# Mutating a nanobody against a probable cyclic nucleotide binding protein

The target was a probable cyclic nucleotide binding protein from Zetaproteobacteria.

Target sequence: MTTDSDDNRLNRIWSRPFRKKVAWVEEATRLCLDHCLFEGIAERSVQHIVSHMHPRTYQRGEVIFEMAHAGASAMLILDGEVLIMADTVELTRLHHGDIFGEVSLATPLPRTAQAIASKDCRLVFFLRSDMDEWIERRPREASHFLINLSTMLAERLMERNLEVIETASPLDDS

Starting nanobody, numbered sequentially along the chain: EVQLVESGGGLVQAGGSLRLSCVASGIISDENAMAWYRQPPGNERDWVATIVGSTLVYADSVKGRFTVSRDNAKNTLYLQMNSLEPEDTATYYCWDQYRNIWGQGTLVTVSS

Structure prediction before any mutation:
Amino acid sequence: MTTDSDDNRLNRIWSRPFRKKVAWVEEATRLCLDHCLFEGIAERSVQHIVSHMHPRTYQRGEVIFEMAHAGASAMLILDGEVLIMADTVELTRLHHGDIFGEVSLATPLPRTAQAIASKDCRLVFFLRSDMDEWIERRPREASHFLINLSTMLAERLMERNLEVIETASPLDDS
Amino acid sequence: EVQLVESGGGLVQAGGSLRLSCVASGIISDENAMAWYRQPPGNERDWVATIVGSTLVYADSVKGRFTVSRDNAKNTLYLQMNSLEPEDTATYYCWDQYRNIWGQGTLVTVSS
């Protein structure tokens, strides 16, 4: 009766979707096609890449990744809610269709926050090794994805710079 | 084999406080994600709080009243419960996510 481990729970859930043939692949593909990281990539290519990703579930309260640990994956949320936390401060909440941890696809930097499931979650993991294989096998497609990633990161950096300038400028009154 | 043992439960009046302890028989560190869950009588086990590193996360129902902490030197996880309400009546369990092990639980009863 009692599911005594997350590994047991995850294994059972994974077996069911795969045996019923690609239901989560269709869900994840639709979400990826609506996400800026996959903009300009053909639907069939997205479906192919998604089919190599790794579904996993998390129970409410479970830690998905920890601060300071080197990241090796990005995650797509199929269902649930994920809190991005630094100490006791909630940085953001992520929901259905959001992707997080994507910086790890470009570089093996330590995580800058904790990610915790605040509800039961179904996630799909895209590993850096999956990205590496994509680059090797289909470099033009993978380059388009990496350009999208670079654009997204650049926009975040610009937003952070503007926030700093606005906070400093109004307060200084020079 | 690492075991978790909860203690500190008991009967308390509404508005009162209790501190629960969960002692691990093996080493825990800041990198161990650990959590408290509770199971009210006749209901499903529900999440209370998670601690990982210096990050503390609480379910909405206990935020502001409960504080999770740990002492790695004593391999012990704590749950300080203040402003207790009858709805907090449950068996409280600690969980070590890394090892995927649960304690046997400690009963908290809050009377009105």

All structures and binding effects described here were computed rather than measured.

## 1. V57A

V57A was predicted to weaken binding severely. In the starting design, this CDR2 valine rested against M85 and I116 on the target's strands. Alanine probably left that hydrophobic patch poorly covered, and the valine was kept.

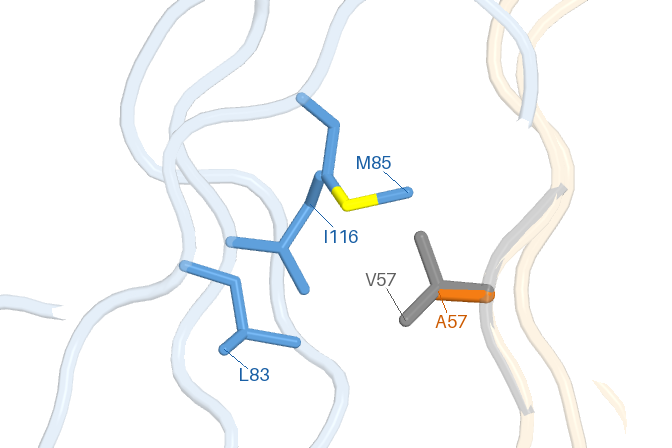
V57A on the parent's pose near target L83, M85 and I116, with the old side chain gray, the new one orange and target residues blue. The close-ups each come from a single predicted structure, whose polar contacts are dashed; some don't hold up in repeat predictions, and the text doesn't count them.

## 2. Y98N

Y98N gave a predicted gain and became the parent. The CDR3 tyrosine had made no consistent contact with the target, and the asparagine only grazed target F65. So marginal a contact does not readily explain the improvement.

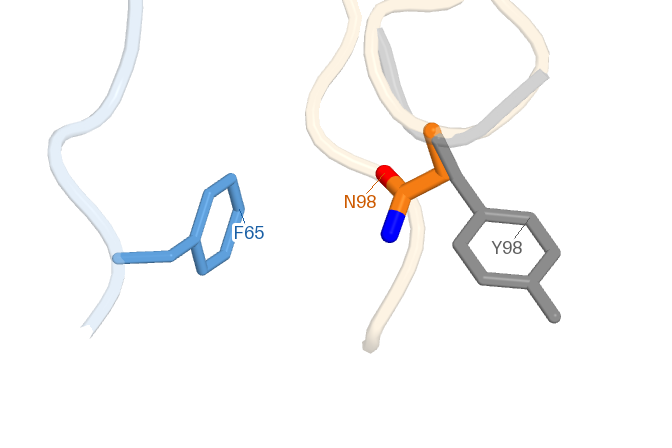
Y98N beside target F65.

## 3. V52Y

V52Y came out far behind in the prediction and was dropped. The parent's valine, in CDR2, sat against target V63 and Q114. The variant could not be placed reliably on the target, leaving the cause of the loss unclear.

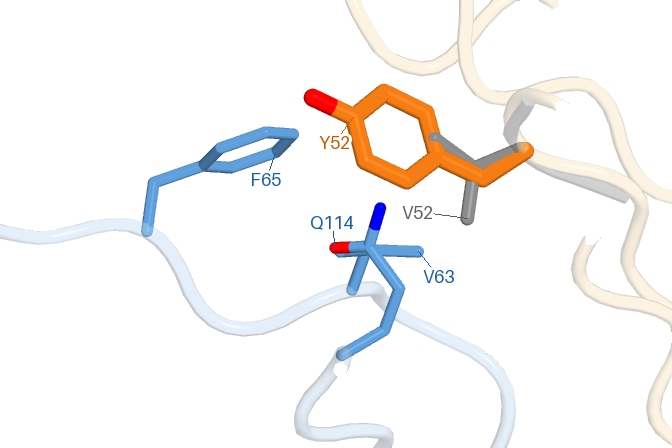
V52Y overlaid on the parent's pose, with target V63, F65 and Q114.

## 4. V57A

V57A, now on the parent carrying Y98N, again produced a large predicted loss. The valine still lay against target M85 and I116 in this parent, and the change in CDR3 had apparently made it no more dispensable.

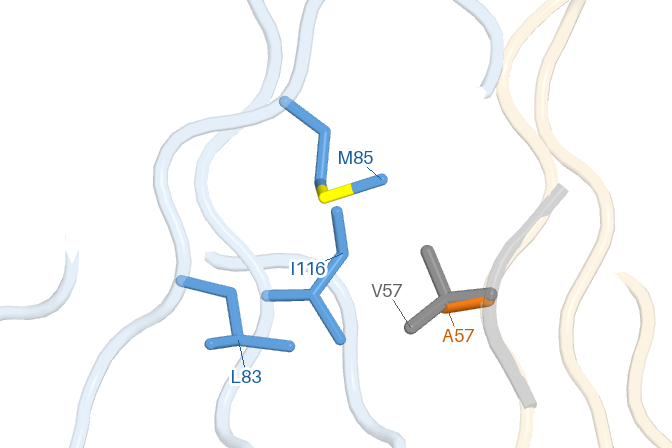
V57A superimposed on the Y98N parent, near target L83, M85 and I116.

## 5. Q97M

Q97M was predicted to impair binding badly. The CDR3 glutamine lay against target E62, V63 and F65 and hydrogen-bonded to the backbone of V63. Methionine has a similar length but no amide, so losing that bond plausibly explains why the variant had no well-defined binding mode.

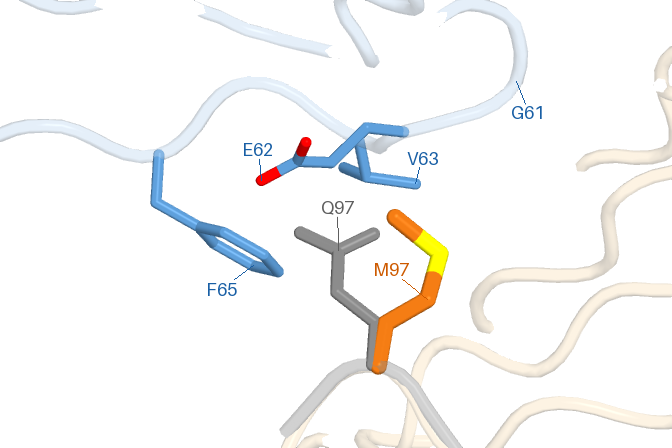
Q97M on the parent's pose, alongside target G61, E62, V63 and F65.

## 6. V57F

V57F was predicted to be very harmful. The parent's fit against target M85 and I116 gave way to an uncertain complex. With alanine also disfavored, this patch seemed to select for size and shape as well as hydrophobicity, and an aromatic ring may have crowded it.

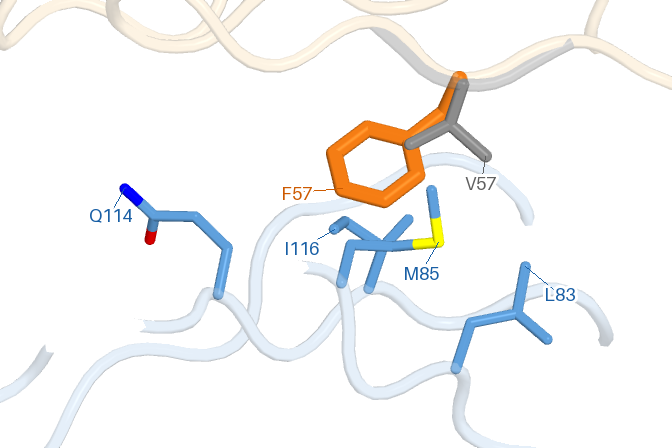
V57F overlaid on the parent's pose, with target L83, M85, Q114 and I116.

## 7. T50A+L56Y

T50A+L56Y fell far behind the parent in the prediction. Within CDR2, T50 had hydrogen-bonded to the backbone of target G61, while L56 had leaned on target T88. The variant lost a bonding hydroxyl and gained a bulky ring at once, so either mutation could have been responsible.

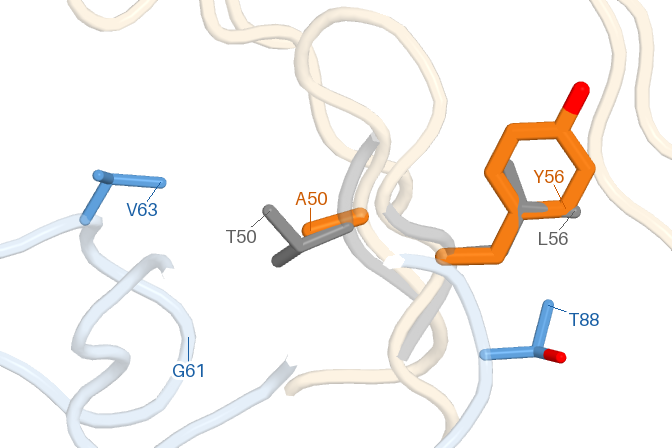
T50A+L56Y on the parent's pose, near target G61, V63 and T88.

## 8. A59P

A59P brought a large predicted loss. The alanine, at the end of CDR2, only brushed target R60, so contacts alone hardly account for it. Proline restricts the backbone and removes its amide hydrogen, which may have disturbed the nanobody's local conformation.

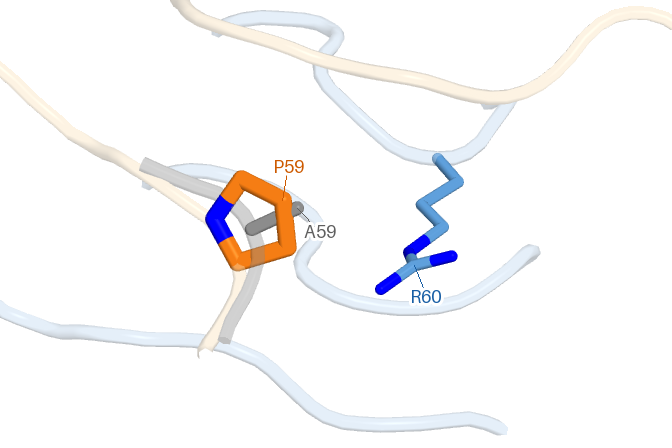
A59P superimposed on the parent's pose, beside target R60.

## 9. L56Q

L56Q was predicted to weaken binding sharply. Leucine had rested on target T88, whereas the glutamine variant found no convincing placement. A polar amide was probably a poor substitute for nonpolar contact with the threonine.

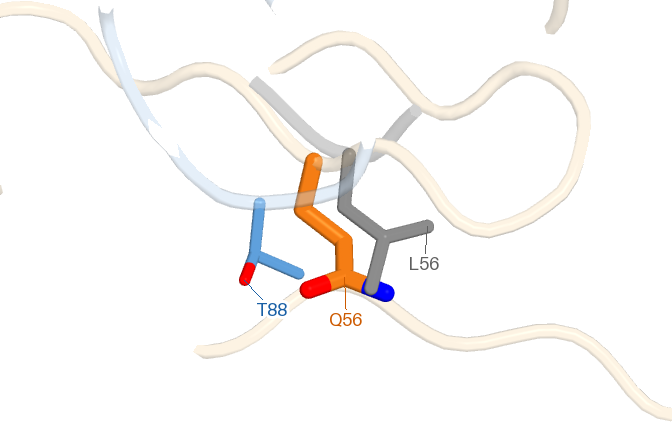
L56Q next to target T88.

## 10. S54N+L56N

S54N+L56N was predicted to be strongly harmful, leaving Y98N as the parent's only mutation. In CDR2, S54 had just skimmed target D87 and T88, with L56 seated against T88. The loss was consistent with a poor tolerance for polar side chains at binder position 56, although S54N may have contributed.

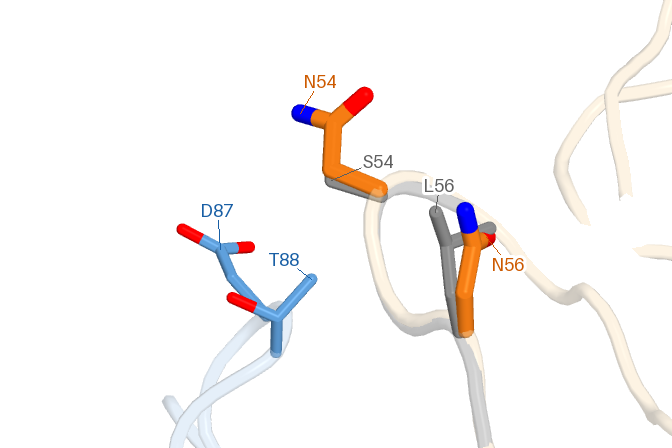
S54N+L56N on the parent's pose, with target D87 and T88.

## 11. V52Y+S54R

V52Y+S54R was predicted to strengthen binding, and both mutations were carried forward. The tyrosine kept the valine's contacts with target V63 and Q114 and also reached F65. Where the serine had made only glancing contact, the arginine lay against target D87 and formed a salt bridge with it.

V52Y alone had been a large predicted loss on the same parent, so adding S54R made the difference. Perhaps the salt bridge held CDR2 where the ring could contribute. S54R was never tried alone, so whether tyrosine added anything over valine remained open.

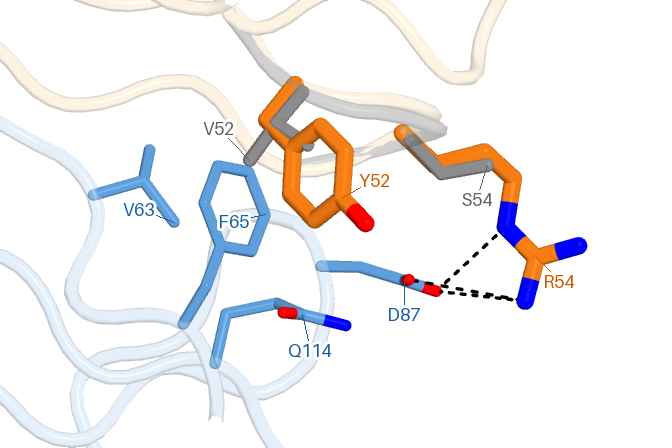
V52Y+S54R among target V63, F65, D87 and Q114.

## 12. Q97K

Q97K came out far behind the new parent in the prediction. The glutamine had contacted target E62 and V63 and retained its hydrogen bond to the V63 backbone. Lysine offered a positive charge near E62, yet yielded no reliable complex. Together with Q97M, this suggested that the amide itself mattered.

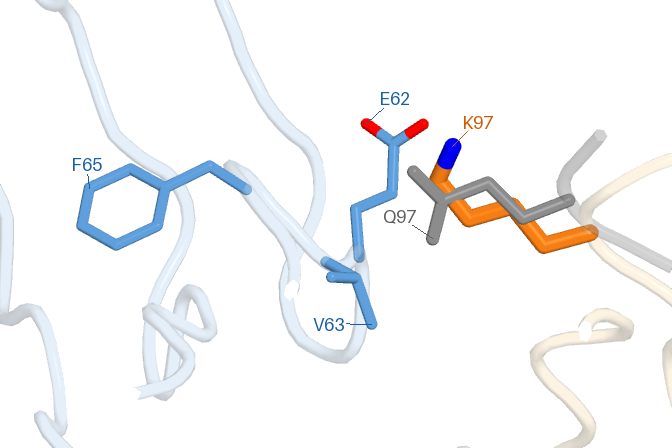
Q97K near target E62, V63 and F65.

## 13. R54I+T55A

R54I+T55A was predicted to impair binding greatly. Isoleucine could not reproduce the arginine's salt bridge to target D87, and alanine shortened a CDR2 threonine that had nestled against target M85, D87 and Q114. Both changes were plausibly costly, but their effects could not be separated.

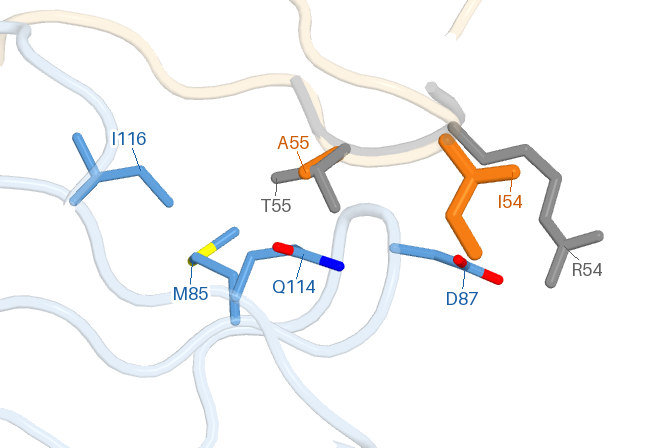
R54I+T55A overlaid on the parent's pose, with target M85, D87, Q114 and I116.

## 14. Y52F+R54K

Y52F+R54K led to a large predicted loss, conservative as both mutations were. In the parent, Y52 met target V63, F65 and Q114, and R54 paired with target D87. Keeping a ring and a positive charge was apparently insufficient. The tyrosine hydroxyl, arginine's longer reach and forked guanidinium, or both may have mattered.

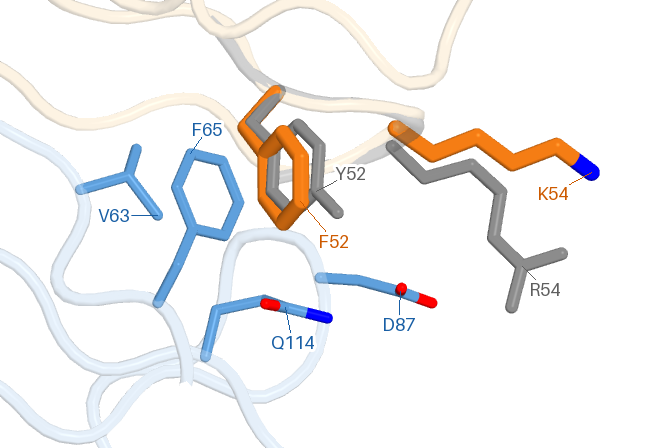
Y52F+R54K on the parent's pose, near target V63, F65, D87 and Q114.

## 15. N100K

N100K was predicted to improve binding and was kept. The CDR3 asparagine had no stable partner on the target, whereas the lysine formed a salt bridge with target E62. Elsewhere, binder T55 lost its contact with target D87, a cost the new charge pair apparently outweighed. Unlike Q97K, this mutation brought a charge to E62 while preserving the glutamine's hydrogen bond.

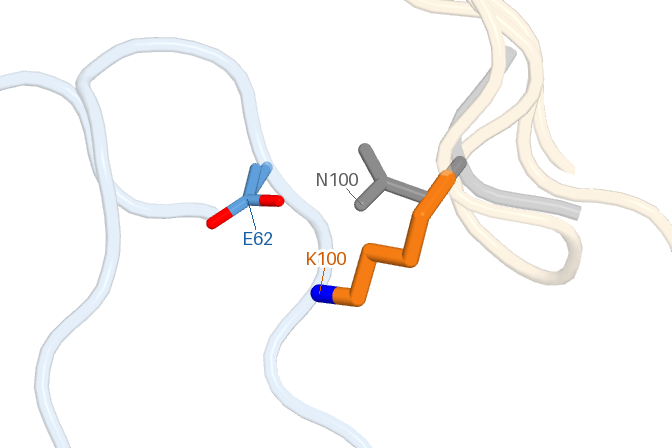
N100K beside target E62.

## The final design

The best design carried V52Y+S54R+Y98N+N100K. It came out far ahead of the starting nanobody in the prediction, with a confidently modelled interface.

Final sequence: EVQLVESGGGLVQAGGSLRLSCVASGIISDENAMAWYRQPPGNERDWVATIYGRTLVYADSVKGRFTVSRDNAKNTLYLQMNSLEPEDTATYYCWDQNRKIWGQGTLVTVSS

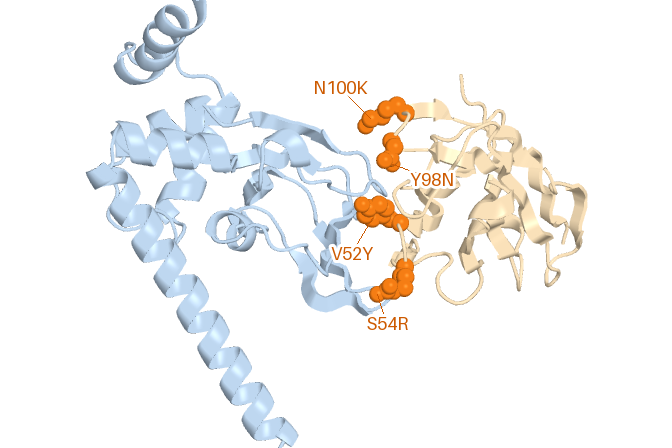
The whole final complex, with the target pale blue, the binder pale orange and the side chains that differ from the start as orange spheres.

## What this target wants from a binder

The predictions favored positive side chains facing the target's acidic loop residues, placed where the binder had previously made little contact: arginine at position 54 for target D87, and lysine at 100 for target E62. They also favored closely fitted nonpolar contacts, with binder V57 on target M85 and I116, and binder L56 on target T88. Tyrosine at 52 covered target V63, F65 and Q114, but was favored only alongside R54. Asparagine was preferred to tyrosine at 98, without a clear structural reason.

The modelled interface also used hydrogen bonds from binder Y37, T50 and Q97 to the backbone of target R60, G61 and V63, respectively. Around them, binder D46 paired with target R60, W47 lay over target R60 and G61, A33 met target V63 and F65, and T55 met target M85 and Q114. Of these binder residues, only Q97 was mutated on its own, and glutamine was strongly preferred.

The predictions argued against shrinking or enlarging binder V57, making L56 polar, giving up the Q97 amide, placing proline at 59, or exchanging the Y52 and R54 pair for its closest chemical relatives.